# Mutations in a minibinder designed against a Gemmata DUF4274 domain-containing protein

The target is a DUF4274 domain-containing protein from Gemmata.

Target sequence: MDAARLHEWVATYNWDDGLAPVWAIAEWPRTEFATALLIYWRLGGPWLEGDAAPGNAHAVRLQAVVRERLLVGFYLRGASRYDPAAEMTRVQLHQFRKAGVPEVLLLACGPEAEPGAAPDTAG

Starting binder sequence: QEYNYSIEDSKRYIKYLKRQLKKAIKNGESTSLVTFLREMLKMAKKDVKEEEAEEKRTGRPTSAAAAQ

This is the structural model for those sequences.
């Protein structure tokens, strides 16, 4: 299995089967940025970040790791594509921007989106 | 990129996967989880080999080890 196959694996993963494989993916240094961004949104995106419910504690912890790594540029770019716009309405996107959600978490990434759309971490 | 992983991070990842695989087998977790963890472990071991070989070939550390 390589990083591109792993992205497809995540995209079709039945999340009812638990978070253990998702942790393994999040911890892998070669997981592609698009895959990590997909994970972030499948865990609930910015909506999960404010959730203190005890039943969500595991997901919140995993998402915090993934979010940090997306922001600091831990994950390498690759051929995989993901567009978070599929996860939200235009109004929700505006609300996330107003709330200070970093653009790198909101923008599409991958070959067609990368050259002018997704930031490669500048800092 | 500004933030990178090191060969040491890759080795820690192998240890993490071995522990998760052992736990999954002990707990009777699904075949799909065990298979997935074995695939990840195989890739992680390959990563370390390739990173070490690249370091030898170029005389430069891979992306994460460049500062060492």
């Amino acid at each position: 299995m390589d990083a591109a196959r792993l992205h497809e694996w995540v995209a079709t993963y039945n999340w009812d089967d638990g978070l253990a494989p998702v942790w393994a993916i999040a911890e892998w240094p070669r997981t592609e940025f698009a895959t990590a961004l997909l994970i972030y949104w499948r865990l609930g995106g910015p909506w999960l970040e404010g959730d203190a419910a005890p039943g969500n504690a595991h997901a919140v912890r995993l998402q915090a790791v993934v979010r940090e790594r997306l922001l600091v540029g831990f994950y390498l770019r690759g051929a995989s594509r993901y567009d978070p716009a599929a996860e939200m309405t235009r109004v929700q996107l505006h609300q996330f921007r107003k709330a200070g959600v970093p653009e790198v978490l909101l923008l599409a990434c991958g070959p067609e989106a990368e050259p002018g759309a997704a930031p490669d971490t500048a800092g | 990129q500004e933030y990178n992983y090191s060969i040491e991070d890759s080795k820690r990842y192998i240890k993490y996967l071995k522990r998760q695989l052992k736990k999954a087998i002990k707990n009777g977790e699904s075949t799909s989880l065990v298979t997935f963890l074995r695939e990840m472990l195989k890739m992680a071991k390959k990563d370390v080999k390739e990173e070490e070989a690249e370091e030898k070939r170029t005389g430069r550390p891979t992306s994460a080890a460049a500062a060492q």

All structures and effects described here are predictions from a structural model and have not been verified by experiment.

## Q1M/Y3L/L17F

Our calculations indicate that Q1M/Y3L/L17F strongly disfavors complex formation. In the starting design, binder loop residues Q1 and Y3 only graze target L76 and F74, respectively, and L17 in the binder's first helix makes marginal contact with target A24. The variant cannot be placed reliably on the target. These light contacts do not explain so large a loss, and no single mutation can be blamed. The starting design remains the current lead.

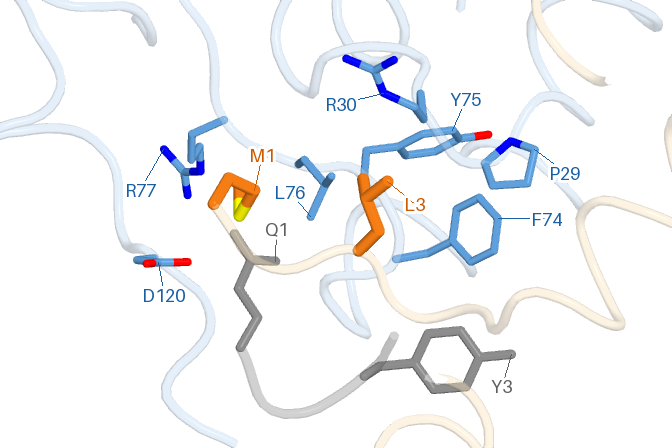
Q1M and Y3L near target F74, Y75 and L76, with the variant laid onto the earlier pose (old side chains gray, new ones orange, target residues blue). The close-ups each come from a single predicted structure, whose polar contacts are dashed; some don't hold up in repeat predictions, and the text doesn't count them.

## E2Q

In silico, the E2Q variant's affinity is on par with the current lead. E2, in the binder's N-terminal loop, has no persistent contact with the target, whereas the uncharged Q2 rests against target L76. The added contact brings no evident benefit, and the mutation is not kept.

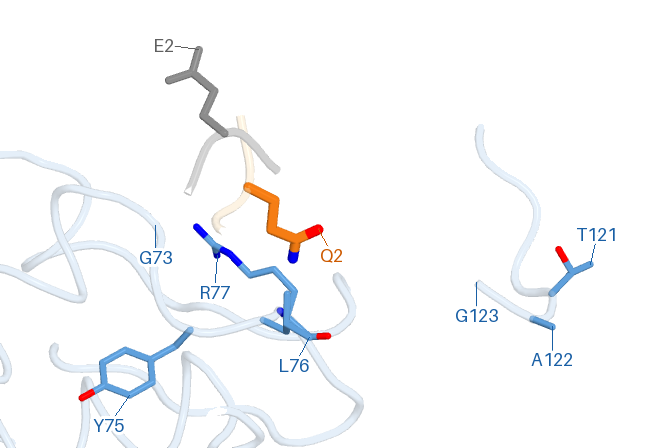
E2Q with target G73, Y75, L76 and R77.

## Y16W

Y16W, when placed in the current lead, is predicted to shift binding favorably. In the binder's first helix, Y16 lies against target A24 and E27. W16 keeps both contacts and also reaches target W23. The larger indole ring probably covers more of this target helix, where the small A24 side chain leaves room for it. This design becomes the current lead.

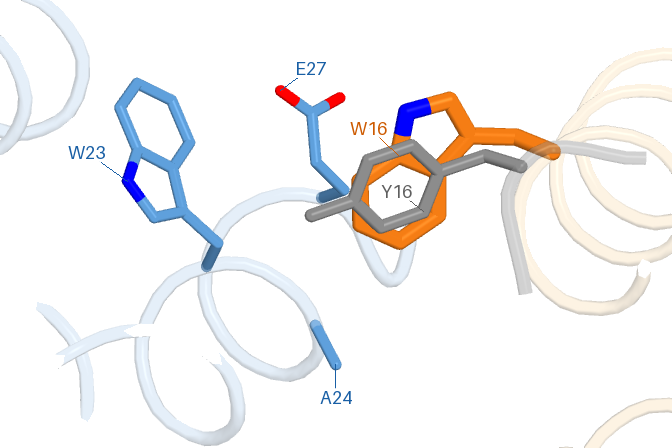
Y16W with target W23, A24 and E27.

## Y13H

Our calculations indicate that Y13H strongly disfavors association with the target. Binder Y13, one helical turn from W16, hydrogen-bonds to the backbone of target A24 and nestles against A24, E27, W28 and P29. With histidine, the model finds no dependable binding mode. Histidine is aromatic and can form hydrogen bonds, but it may be too short to reach the same backbone site. Y13 is retained.

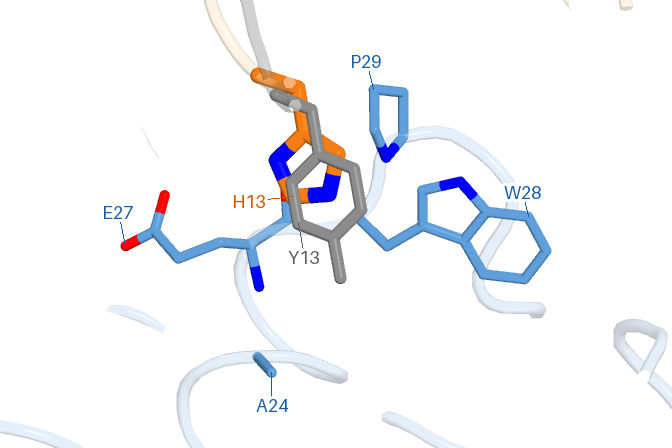
Y13H with target A24, E27, W28 and P29.

## Y3F

In silico, the Y3F variant's affinity is about equal to that of the current lead. Binder Y3 now leans on target F74, while F3, which lacks the hydroxyl, makes no lasting target contact. This loop contact therefore appears to contribute little in this design. The mutation is not carried forward.

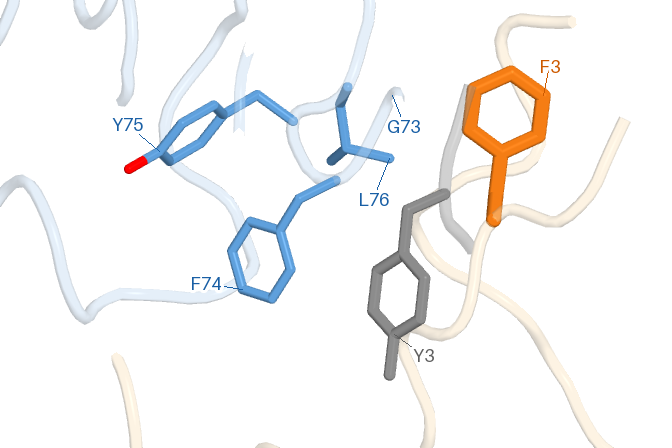
Y3F with target G73, F74, Y75 and L76.

## E2K

E2K, when placed in the current lead, leaves predicted binding about where it was. E2 has no stable partner on the target, and K2 only brushes target L76. Nearby, binder N4 gains a contact with L76 as binder Y3 loses its contact with F74. The loop seems to trade one peripheral contact for another, and the lead is unchanged.

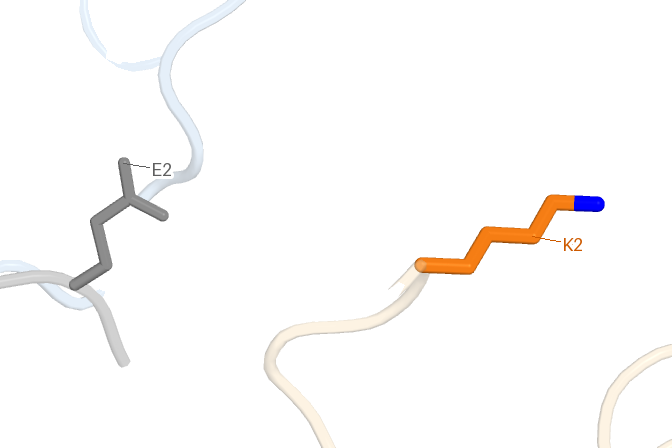
E2K, with the old binder laid onto the new pose and no target residue close enough to be drawn.

## S6T/Y13H/D47N

Our calculations indicate that S6T/Y13H/D47N heavily disfavors complex formation. Binder loop residue S6 has no consistent target contact, Y13 hydrogen-bonds to the backbone of target A24, and D47 in the binder's second helix forms a salt bridge with target R30. The variant has no reliable bound arrangement. Asparagine cannot form that salt bridge, but Y13H alone already causes a large loss in the same lead, so little can be concluded about S6T or D47N. None of the mutations is kept.

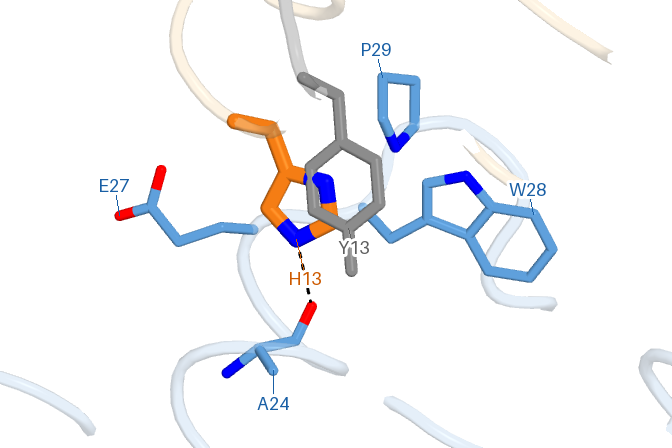
The Y13H mutation of this design, with target A24, E27, W28 and P29.

## D9N

In silico, the D9N variant's affinity improves over the current lead. D9, in the binder's first helix, sits against target P29, and N9 touches it more lightly, so the contacts do not explain the gain. Asparagine is similar in size but uncharged, and one possibility is that a neutral group is easier to accommodate beside the nonpolar proline ring. The new lead carries D9N and Y16W.

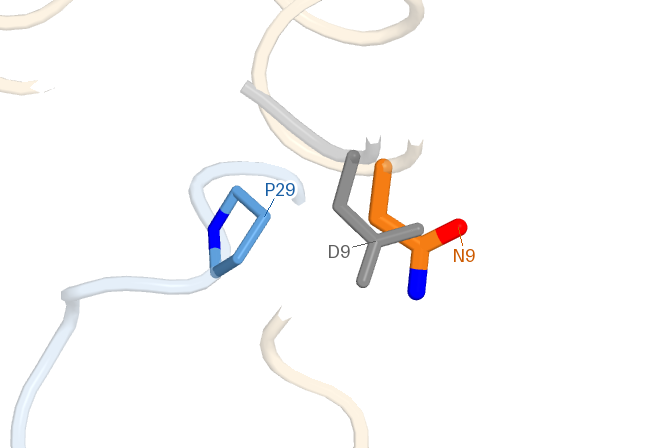
D9N with target P29.

## Y13S

Y13S, when placed in the current lead, is predicted to weaken binding sharply. The variant's position on the target becomes uncertain. Serine keeps a hydroxyl but lacks the ring that Y13 sets against target A24, E27, W28 and P29. Its hydroxyl also lies close to the binder's own helix, probably out of reach of the A24 backbone. The lead keeps Y13.

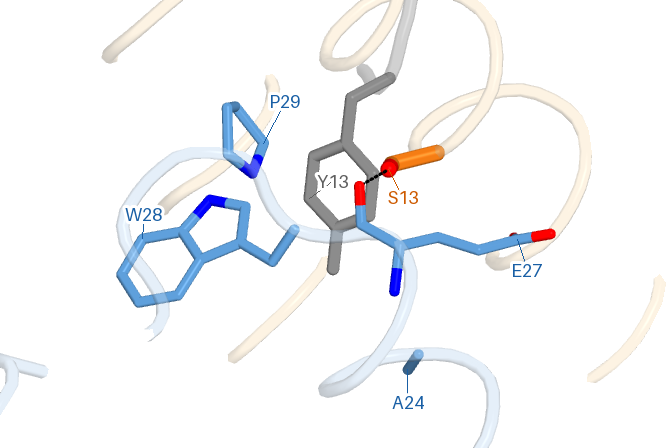
Y13S with target A24, E27, W28 and P29.

## E2K/K46E/D47I

Our calculations indicate that E2K/K46E/D47I favors complex formation. Binder residue 2 skims target V72 both before and after, and residue 46, in the second helix, has no sustained target contact as either lysine or glutamate. I47 gives up the D47 salt bridge to target R30, but stays against that residue and adds a contact with target W28. Binder Y3 also gains a contact with target G73.

Isoleucine plausibly suits the W28 ring and the aliphatic part of R30, although this design alone cannot apportion the gain. All three mutations enter the current lead.

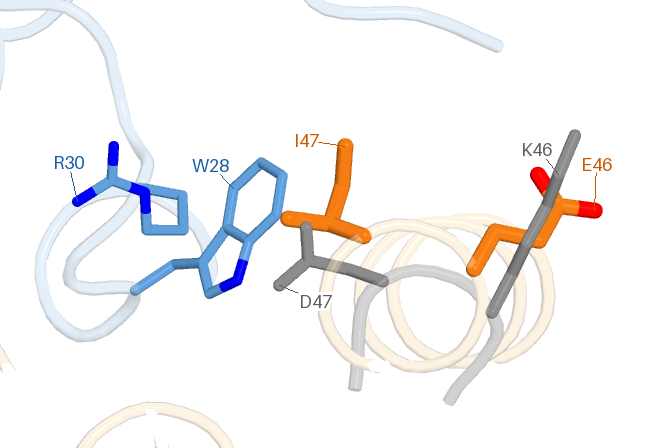
D47I and K46E with target W28 and R30.

## Y3W/F36I/A66Q

In silico, the Y3W/F36I/A66Q variant's affinity falls far below that of the current lead. Binder Y3 contacts target G73 and F74, while A66 in the third helix has no regular target contact. F36, in the second helix, fits among target M1, L6, W9, P21 and I25. No well-defined complex emerges for the variant. The smaller, branched isoleucine may underfill this hydrophobic site, but F36I is not tested alone and the other mutations could contribute. The lead stands.

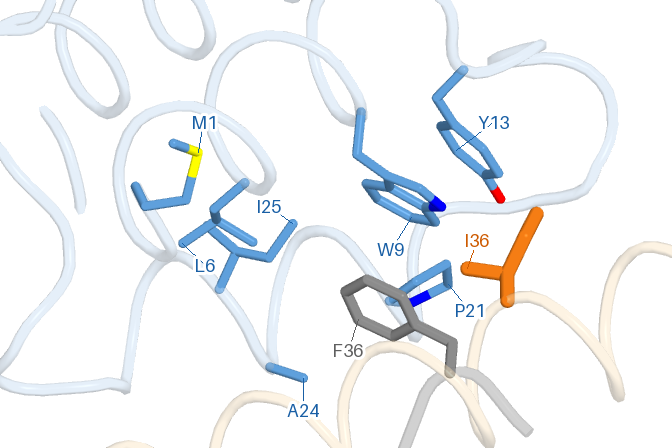
F36I with target M1, L6, W9, P21 and I25.

## Y13F

Y13F, when placed in the current lead, is predicted to shift binding very unfavorably. The model no longer settles on a bound position. Phenylalanine preserves the ring that lies against target A24, E27, W28 and P29 and removes only the hydroxyl, which points to the hydrogen bond with the A24 backbone as important. Together with Y13H and Y13S, this suggests that the site needs a hydroxyl held at the full reach of tyrosine. Y13 stays.

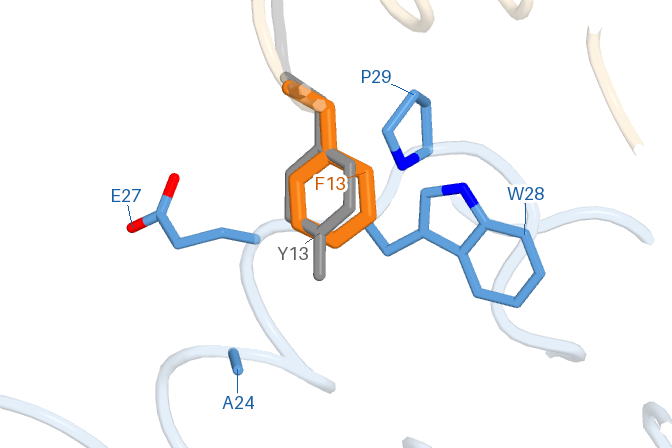
Y13F with target A24, E27, W28 and P29, the variant laid onto the earlier pose.

## M40Q

Our calculations indicate that M40Q strongly disfavors binding. Binder M40, one turn from F36, is tucked against target L6, I25 and W28. The Q40 variant cannot be positioned with confidence. Glutamine is about as long as methionine, but its amide would probably lose contact with water without finding good hydrogen-bond partners among these side chains. The mutation is not adopted.

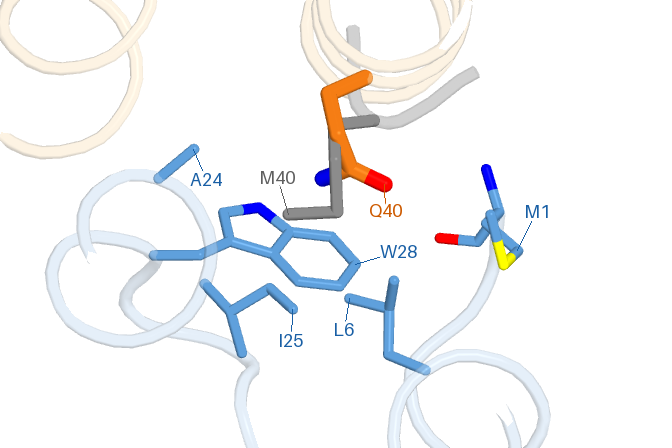
M40Q with target L6, I25 and W28.

## M40K

In silico, the M40K variant's affinity declines steeply relative to the current lead. Again, no trustworthy arrangement of the complex is found. Lysine is long and flexible like methionine, but it would bring a charge into the hydrophobic patch formed by target L6, I25 and W28, which is likely to be costly. The lead retains M40.

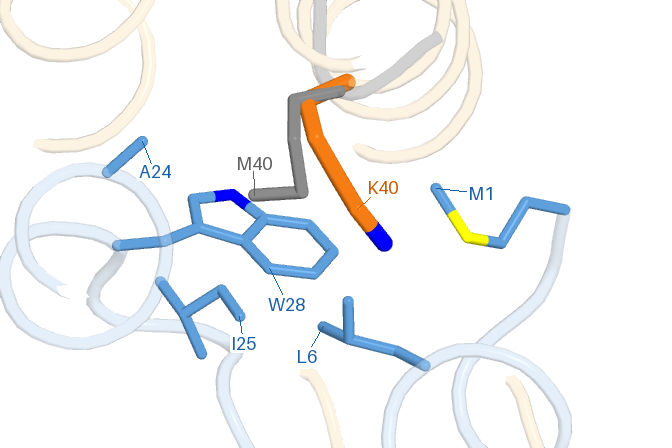
M40K with target L6, I25 and W28, the variant laid onto the earlier pose.

## M40I

M40I, when placed in the current lead, is expected to reduce binding greatly. Whereas M40 sits firmly against target L6, I25 and W28, I40 makes only glancing contact with target M1 and L6. Binder Y3 also loses target G73, and binder M43 loses target D2. Hydrophobicity alone thus seems insufficient, and the site probably also needs the reach and flexibility of an unbranched chain. The lead is unchanged.

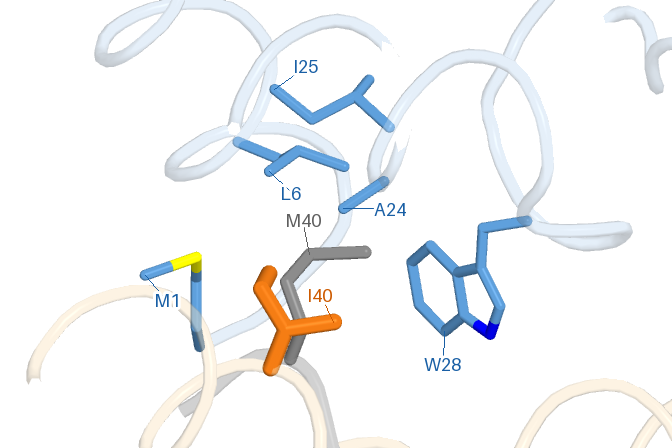
M40I with target M1, L6, I25 and W28.

## K2E/N9D/W16Y

Our calculations indicate that K2E/N9D/W16Y, which restores three starting residues, strongly disfavors complex formation. E2 loses the faint contact of K2 with target V72, and D9 loses the contact of N9 with target P29. Y16 touches target A24 and E27, as W16 does in the current lead, where the W23 contact is no longer seen. Binder Y3 also loses target G73, and binder A44 loses target W28.

The result agrees with the separate predicted gains from Y16W and D9N, though it does not show how much each reversal costs. The lead keeps K2, N9 and W16.

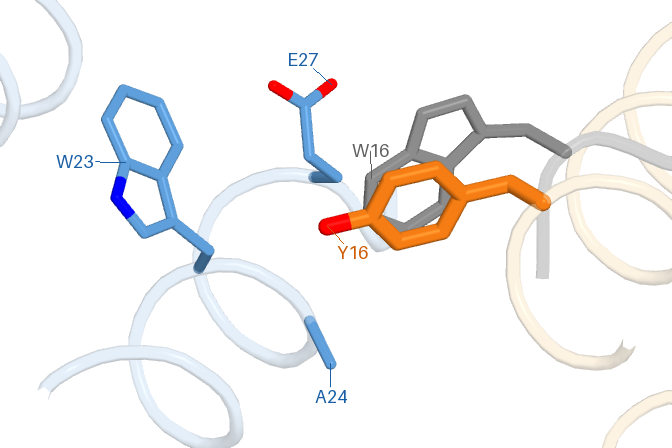
The W16Y mutation of this design, with target W23, A24 and E27.

## I47D

In silico, the I47D variant's affinity declines relative to the current lead. D47 restores the salt bridge with target R30 but loses the contact that I47 makes with target W28, and binder F36 loses its contact with target M1. This single reversal supports a contribution from isoleucine to the gain seen with E2K/K46E/D47I. Nonpolar contact beside W28 appears to be worth more here than the charge pair, and I47 is retained.

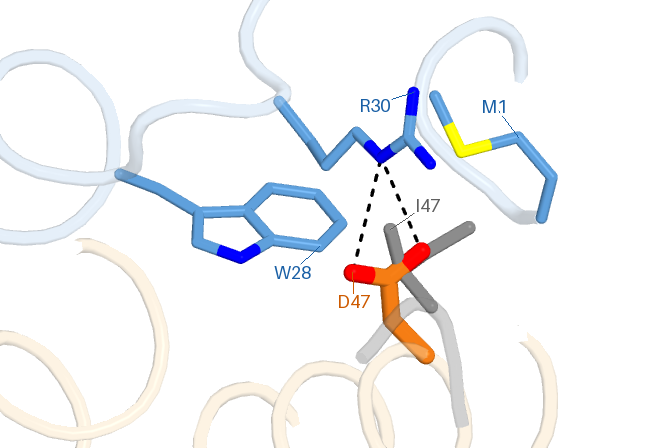
I47D with target M1, W28 and R30.

## The resulting design and what the target favors

The best design carries E2K/D9N/Y16W/K46E/D47I. Its predicted binding is far better than that of the starting design, and its interface is modelled with confidence.

Final binder sequence: QKYNYSIENSKRYIKWLKRQLKKAIKNGESTSLVTFLREMLKMAKEIVKEEEAEEKRTGRPTSAAAAQ

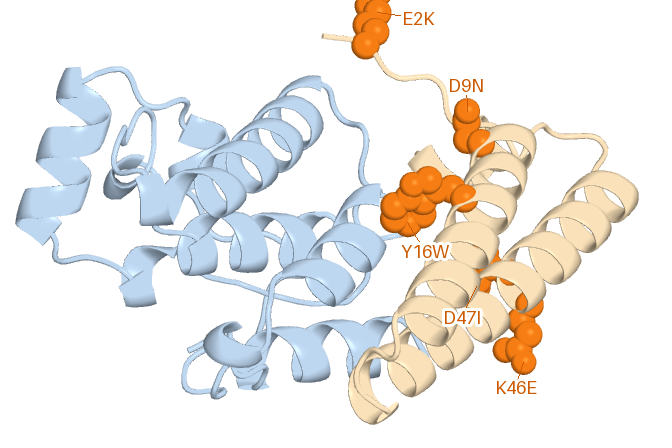
The final complex, with the target in pale blue, the binder in pale orange and side chains that differ from the start as orange spheres.

On the binder's first helix, the predictions favor tyrosine at position 13, with its ring against target A24, E27, W28 and P29 and a hydrogen bond to the A24 backbone. They also favor tryptophan over tyrosine at position 16, across target A24 and E27, and neutral asparagine over aspartate at position 9, beside target P29.

On the second helix, they favor methionine at position 40, reaching target L6, I25 and W28, and isoleucine over aspartate at position 47, against target W28 and R30. R30 still has a salt-bridge partner in binder E51. F36 fills the hydrophobic site around target L6, W9, P21 and I25, although the evidence for keeping it comes only from a combined mutation. Binder Y5, L33, E39, M43 and A44 complete the main interface but are not varied.

The predictions argue against shortening residue 13 or removing its hydroxyl, and against polar, charged or beta-branched replacements for M40. Single mutations at binder loop positions 2 and 3 have little computed effect, and K46E has no demonstrated benefit of its own. Overall, the modelled target favors well-fitted nonpolar side chains around L6, I25 and W28, together with a precisely placed hydrogen bond to the backbone of A24.